# Substitutions in a nanobody against a Kineosporia protein

The target was a nuclear transport factor 2 family protein from Kineosporia.

Target sequence: MSTALPTVIVQWLDRINHRDAQGAGECFAEDAVFHYAMPHPPVRGRDGIRGMFAGQAATYVKISWEVTAFAVDGPRVWMERVDRFFTAQGREIAIECAGVAEVHDGLITEVRDYVDLSTWEQRSKS

Starting nanobody (VHH), numbered sequentially along the chain: DVQLVESGGGLVQPGGSLRLSCAASESTYNMVNAAWYRQGPGEQRELVAVILIYDSTKYADSVKGRFTISRDNAKNMVYLLMSNLRPEDTAVYYCNRFIEGPWGQGTQVTVSS

The predicted pose of the binder on its target:
């Protein structure tokens, strides 16, 4: 039983927090699937997932995703996060998220995130 | 090689409307983050509109309130609805996966009185 986040999850979040989209994408399997807001259609494939992170990195001057709770059950990593995004004007947009990541052979193969999109919409307004 | 195909351009009078479309030659080329750019005569290519996940959108100041970017993820299509067109909107319009190539041939929009 692991009481720590898998190395690849720590690496992924670190690269997100450094706005390193290429490095974040490399944490994913080539055919990985990323559900950024269940049940919306997912982003499929490493290249698409890297592109999703690249768009965020280009939009926000700082990104700070924080894991607030987690549990590891075999290949599944259950997390609660607060994902913080900072605009060029210095405003913080924070959104609470819960999700699960599947890890196989040291790579992330799937992420399923659950987020309140109405709250995101309200908070992302300036 | 993935190719982006822009369409929907044409000649329009000031105040008119056009809807541009963008398709990738391969359905697996994910367009979840997408942008429209334009390049006028003798000008550098400029960003016009961006759409990101969660339907977050951003627009150049010159087009705010007149242009709307949208996408249909099921069809892997991106659109630009242009309203209240002005002569200064005359340009070749390009789409891509926001900050990333490849570039297509673009679609010409000409707003002429």
């Amino acid at each position: 039983m692991s009481t720590a986040l898998p190395t690849v999850i720590v690496q992924w979040l670190d690269r997100i927090n450094h706005r390193d989209a290429q490095g974040a994408g490399e944490c994913f399997a080539e055919d990985a699937v990323f559900h950024y807001a269940m049940p919306h259609p997912p982003v499929r494939g490493r290249d698409g997932i890297r592109g999703m992170f690249a768009g965020q990195a280009a939009t926000y001057v700082k990104i700070s995703w924080e894991v607030t709770a987690f549990a590891v059950d075999g290949p599944r990593v259950w997390m609660e996060r607060v994902d913080r995004f900072f605009t060029a004007q210095g405003r913080e947009i924070a959104i609470e998220c819960a999700g699960v990541a599947e890890v196989h052979d040291g790579l992330i193969t799937e992420v399923r995130d659950y987020v309140d999109l109405s709250t995101w919409e309200q908070r992302s307004k300036s | 090689d993935v190719q982006l195909v822009e369409s929907g351009g044409g000649l329009v009078q000031p105040g008119g409307s056009l809807r541009l479309s963008c398709a990738a030659s391969e359905s697996t080329y994910n367009m979840v983050n997408a942008a429209w750019y334009r390049q006028g005569p003798g000008e550098q290519r400029e960003l016009v509109a961006v759409i990101l996940i969660y339907d977050s959108t951003k627009y150049a100041d010159s087009v705010k309130g007149r242009f709307t970017i949208s996408r249909d993820n099921a069809k892997n299509m991106v659109y630009l609805l242009m309203s209240n067109l002005r002569p200064e909107d005359t340009a070749v319009y390009y789409c891509n996966r926001f900050i990333e190539g490849p570039w297509g041939q673009g679609t010409q929009v000409t707003v002429s009185s």

All structures here were predicted, and each effect on binding came from a computed assessment of the interface, not from an experiment.

## The CDR loops around target Y36 and V43

In round 1, N30D+L52G underperformed the starting design in silico by a wide margin. Binder N30 had rested on target V43, and binder L52 on target G55 and T59. The variant could not be placed reliably, leaving no new contacts to read. Glycine may have both removed packing and loosened CDR2.

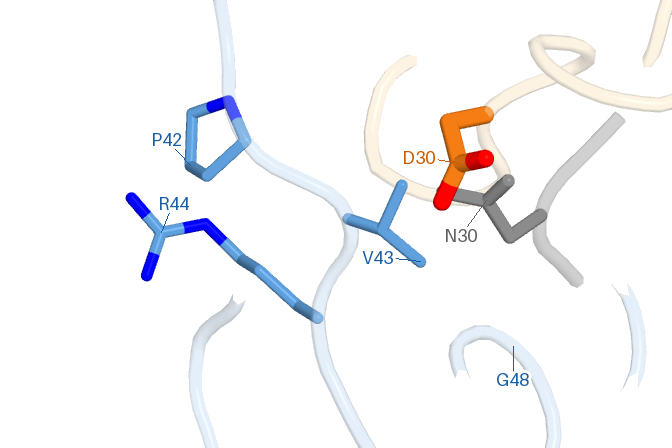
N30D beside target P42, V43, R44 and G48, with the old side chain in gray, the new one in orange and target residues in blue. Only one of the repeated predictions is pictured each time, with dashes for its possible hydrogen bonds; some don't hold up in repeat predictions, and the text doesn't count them.

V32Q+S56D, in round 2, also underperformed. Binder V32 had touched target Y36 and V43, and binder S56 had hydrogen-bonded to target W120. No dependable binding mode emerged, though added polarity could plausibly have been a poor match for these largely hydrophobic neighbors.

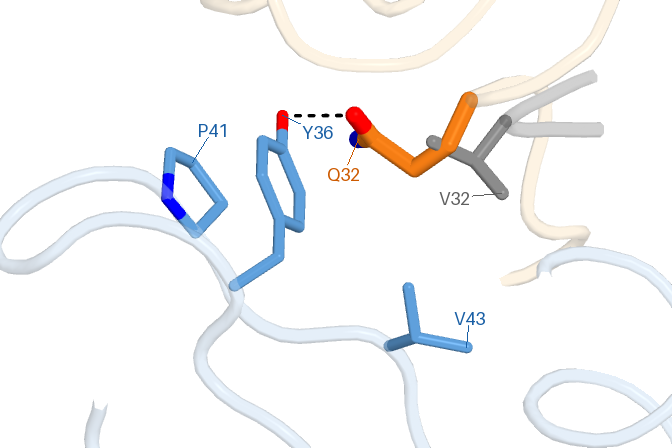
V32Q with target Y36, P41 and V43.

Round 3 tried N30I+Y54F, which underperformed the starting design as well. Binder Y54 had hydrogen-bonded to the backbone of target Y36 while lying against Y36, A37, V115, L117 and W120. Phenylalanine lacks tyrosine's hydroxyl, but the pose was uncertain, and the substitution beside target V43 could equally have been responsible.

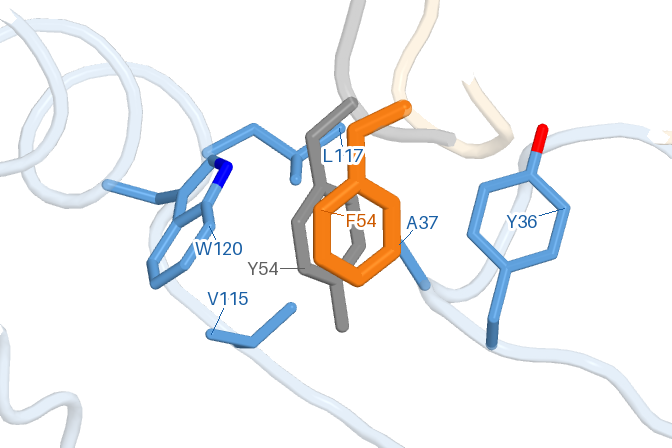
Y54F among target Y36, A37, V115, L117 and W120.

In round 4, I53Y+I99P outperformed the starting design in silico and became the parent sequence. Binder Y53 kept isoleucine's contacts with target Y36 and M52 and added a hydrogen bond to Q56. Binder P99 stayed against target A54 and A58, perhaps stiffening CDR3. Either could have helped, despite losses nearby: binder V32 left target Y36, and binder Y54 lost its backbone hydrogen bond and its contact with target A37.

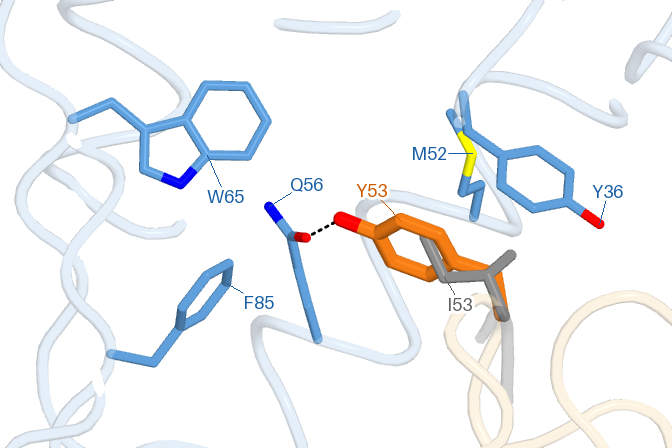
I53Y with target Y36, M52, Q56, W65 and F85.

## CDR2 between target M52 and W120

L52R+Y54F underperformed the new parent sequence in round 5. Binder L52 had leaned on target T59, whereas arginine only grazed Y60. The ring at binder position 54 exchanged target W120 for Y36. Either loss of packing might have accounted for the decline.

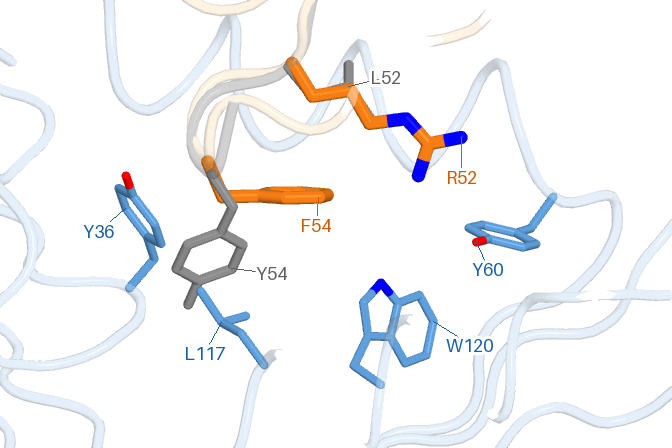
L52R+Y54F near target Y36, Y60, L117 and W120, with the old binder laid onto the new pose.

Round 6 paired Y53F+S56I and underperformed in silico. Binder F53 still met target Y36, M52 and Q56, but without the hydrogen bond to Q56. Binder I56 packed against target W120, which serine had only brushed in the parent sequence, and binder V32 and Y54 regained target Y36 and V115, respectively. The added packing apparently did not make up for removing the hydroxyls.

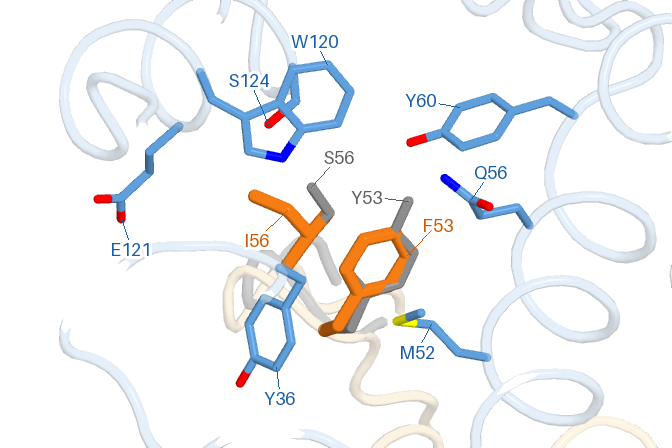
Y53F+S56I with target Y36, M52, Q56 and W120 among the residues drawn.

With Y53G+S56K, round 7 underperformed severely, and the complex could not be modelled with confidence. Glycine removed the binder ring that had engaged target Y36, M52 and Q56, while lysine introduced a long, charged side chain near target W120 and S124. Either could have disrupted the fit.

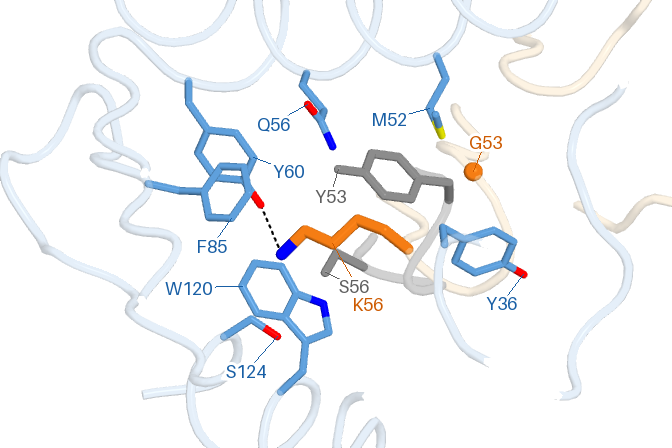
Y53G+S56K near target Y36, M52, Q56, W120 and S124.

## The target helix from D47 to T59 and its surroundings

Round 8, F98N+E100T, greatly underperformed the parent sequence. Binder F98 had covered target G55 and A58, and binder E100 had formed a salt bridge with target R50. Small helix residues leave a flat surface suited to an aromatic ring. Losing the ring, the charge or both may explain why no reliable pose was found.

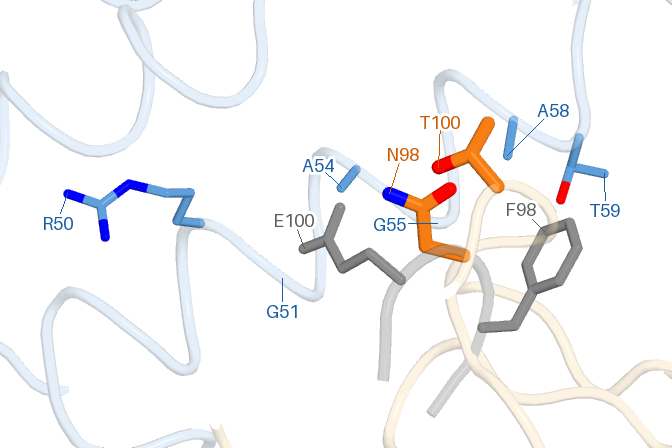
F98N+E100T along target R50, G51, A54, G55, A58 and T59.

V32I+Y54T followed in round 9 and underperformed in silico. Binder I32 reached target V43, G48 and M52, where valine had only skimmed M52. Binder T54 kept the contact with target W120 and added a hydrogen bond to it. These apparent gains did not explain the result.

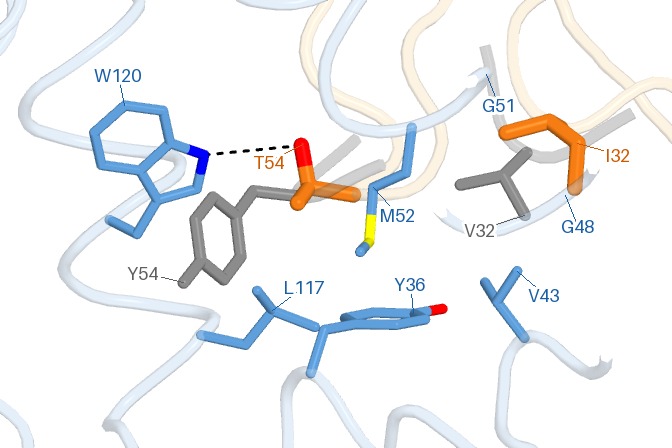
V32I+Y54T with target V43, G48, M52 and W120 among the residues drawn.

In round 10, Y53G+F98A underperformed by a large margin. The binder lost both the ring against target Y36 and M52 and the ring over target G55 and A58, and its placement became uncertain. This fitted an anchoring role for these aromatics without separating their contributions.

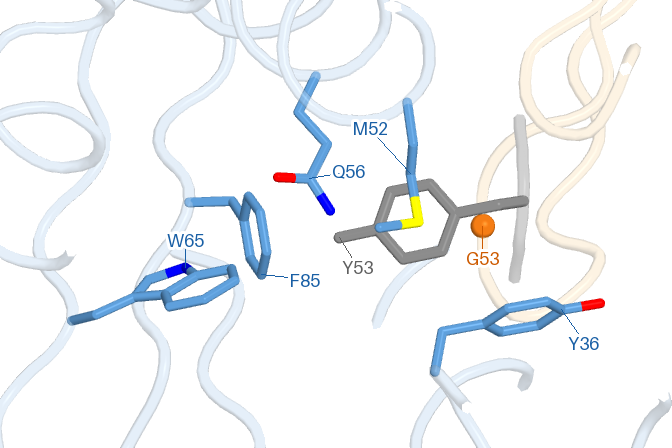
Y53G beside target Y36, M52, Q56, W65 and F85.

Round 11 brought N30M+S56T, which outperformed the parent sequence in silico by a wide margin, and both substitutions were carried forward. Binder T56 hydrogen-bonded to target W120, replacing serine's glancing contact; its branched side chain may have held the hydroxyl in place. Binder M30 remained peripheral, adding light contacts with target P42 and G48 to those with V43 and R44. Binder Y53 gained target W65 and binder Y54 gained target I95 and V115, while binder N33 lost its hydrogen bond to the target G51 backbone. CDR2 seemed better seated, but neither substitution could be credited alone.

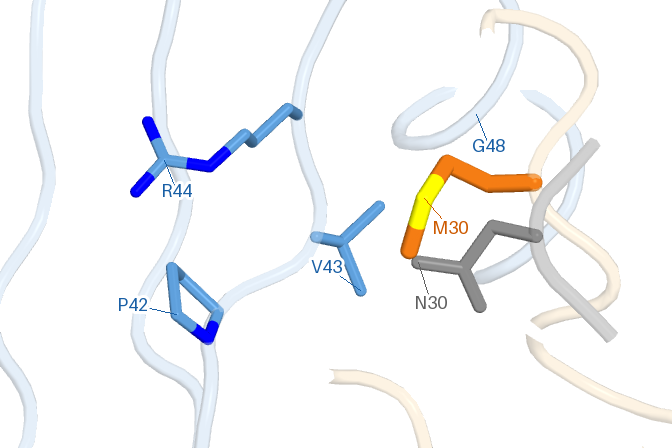
N30M next to target P42, V43, R44 and G48.

Y29F+F98Y, in round 12, underperformed the updated parent sequence. Binder position 29 still grazed target D47, and binder Y98 covered target G55 and A58 as phenylalanine had. The unchanged contacts offered no explanation.

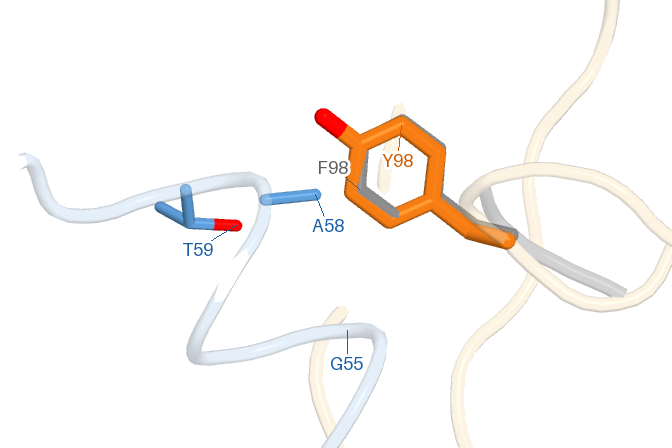
F98Y over target G55, A58 and T59.

Round 13 changed the same positions with Y29T+F98M and underperformed heavily. Binder T29 kept the faint contact with target D47, but binder M98 made no lasting contact, suggesting that a flexible chain was a poor replacement for the ring. Binder V32 also lost target G48 and G51, although binder M30 settled on target V43 and binder N33 regained its bond to target G51.

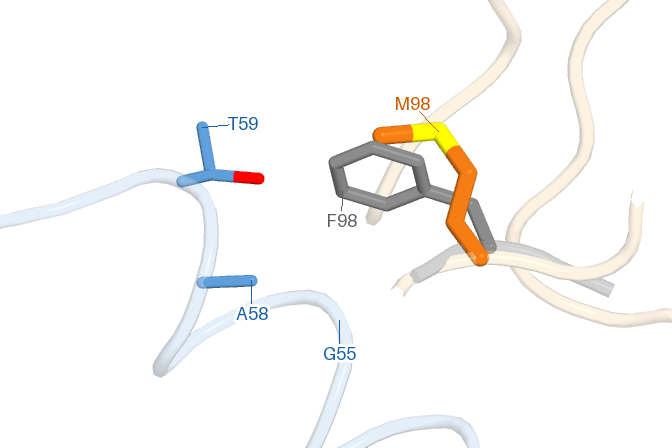
F98M with target G55, A58 and T59.

## The interface rim and the helix face

In round 14, T28S+G101K performed about level with the parent sequence in silico and was not kept. Neither binder position held a steady contact with the target before or after. The salt bridge from binder E100 to target R50, which had lapsed in the parent sequence, returned without evident benefit.

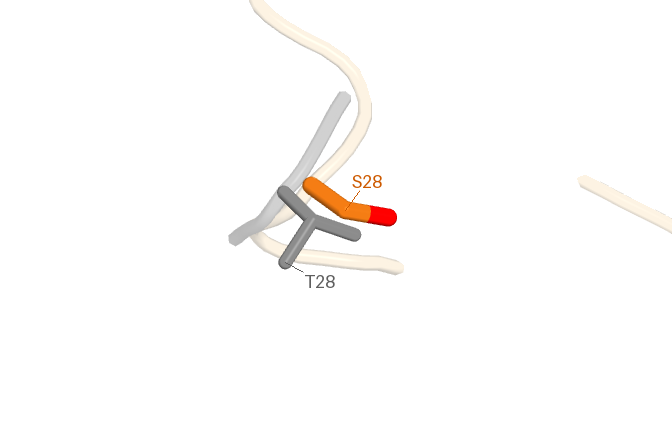
T28S, with no target residue close enough to be drawn.

Y53F+D55I underperformed sharply in round 15. Binder F53 kept target Y36, M52 and Q56 but lost W65. Binder I55 traded aspartate's hydrogen bond to target Y36 for packing against L117 and E121. Binder Y54 lost target I95 and V115, and binder V32 lost target G48. A less snug CDR2 may have outweighed the contacts recovered by binder M30, N33 and E100.

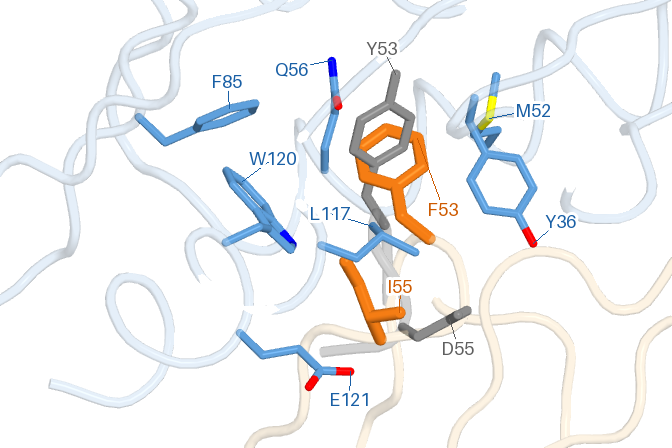
Y53F+D55I near target Y36, M52, Q56, L117 and E121.

Round 16 combined D55G+G101K, outperformed the parent sequence in silico and replaced it. Neither new residue touched the target steadily, and the bond from binder D55 to target Y36 disappeared. Elsewhere, binder N33, Y53 and E100 regained their polar links to target G51, Q56 and R50, respectively, while binder V32 lost target G48 and G51 and binder Y53 lost target W65. Since G101K had been part of a neutral pair in round 14, D55G was the likelier contributor, perhaps by letting CDR2 relax, although it was never tested alone.

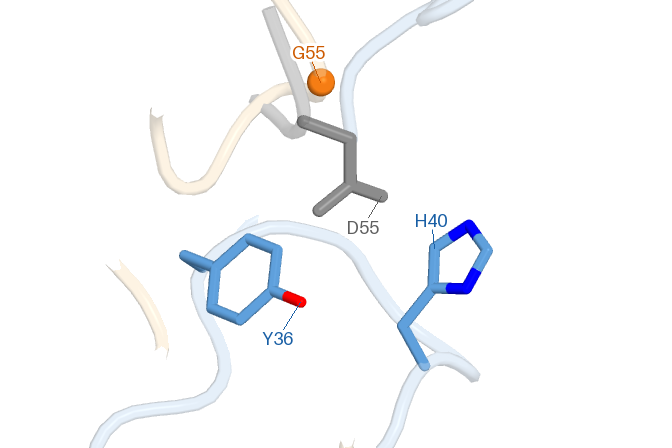
D55G beside target Y36 and H40.

In round 17, N33G+P99G greatly underperformed that parent sequence. Binder N33 had hydrogen-bonded to the backbone of target G51 and M52 and touched target G55, while binder P99 had sat on target A54 and A58. Neither glycine maintained a contact, which probably weakened the hold on the helix. Binder L52 gained target G55 and binder R97 bonded to the backbone of target D47, but binder E100 also came near that residue's like charge.

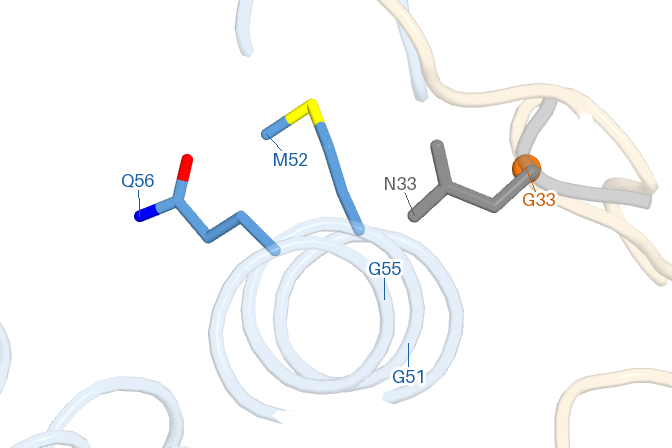
N33G with target G51, M52, G55 and Q56.

## The whole interface

The best design came from round 16. It carried N30M+I53Y+D55G+S56T+I99P+G101K, far outperformed the starting design in silico and had a confidently predicted interface.

Final sequence: DVQLVESGGGLVQPGGSLRLSCAASESTYMMVNAAWYRQGPGEQRELVAVILYYGTTKYADSVKGRFTISRDNAKNMVYLLMSNLRPEDTAVYYCNRFPEKPWGQGTQVTVSS

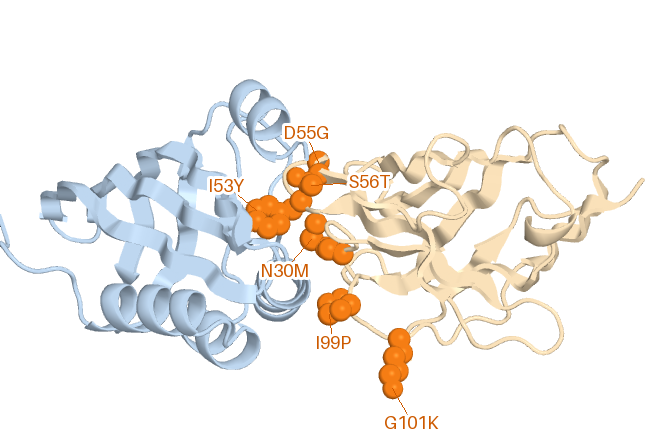
The final complex, with the target in pale blue, the binder in pale orange and side chains that differ from the start as orange spheres.

Because substitutions always came in pairs, preferences at single positions remained inferences. In CDR2, the predictions favored aromatic packing combined with hydroxyl groups: binder Y53 against target Y36 and M52 with a hydrogen bond to Q56, binder Y54 against target Y36, V115, L117 and W120, and binder T56 bonded to target W120. Glycine suited binder position 55, which needed no contact of its own.

Along the target helix, they favored binder N33 for hydrogen bonds to the G51 and M52 backbone, binder F98 over target G55 and A58, and a compact binder P99 on target A54 and A58. Binder R97 and E100 supplied opposite charges to target D47 and R50, although R97 also lay near the like-charged R50. Hydrophobic side chains flanked these contacts, with binder M30 and V32 on target V43 and binder L52 on target T59 and Y60. The binder's framework residue N73 added a hydrogen bond to target Y36.

The predictions disfavored pairs that put glycine at binder positions 33, 52, 53 or 99, replaced Y53, Y54 or F98 even with a similar ring, or placed a charged or purely hydrophobic side chain at position 56.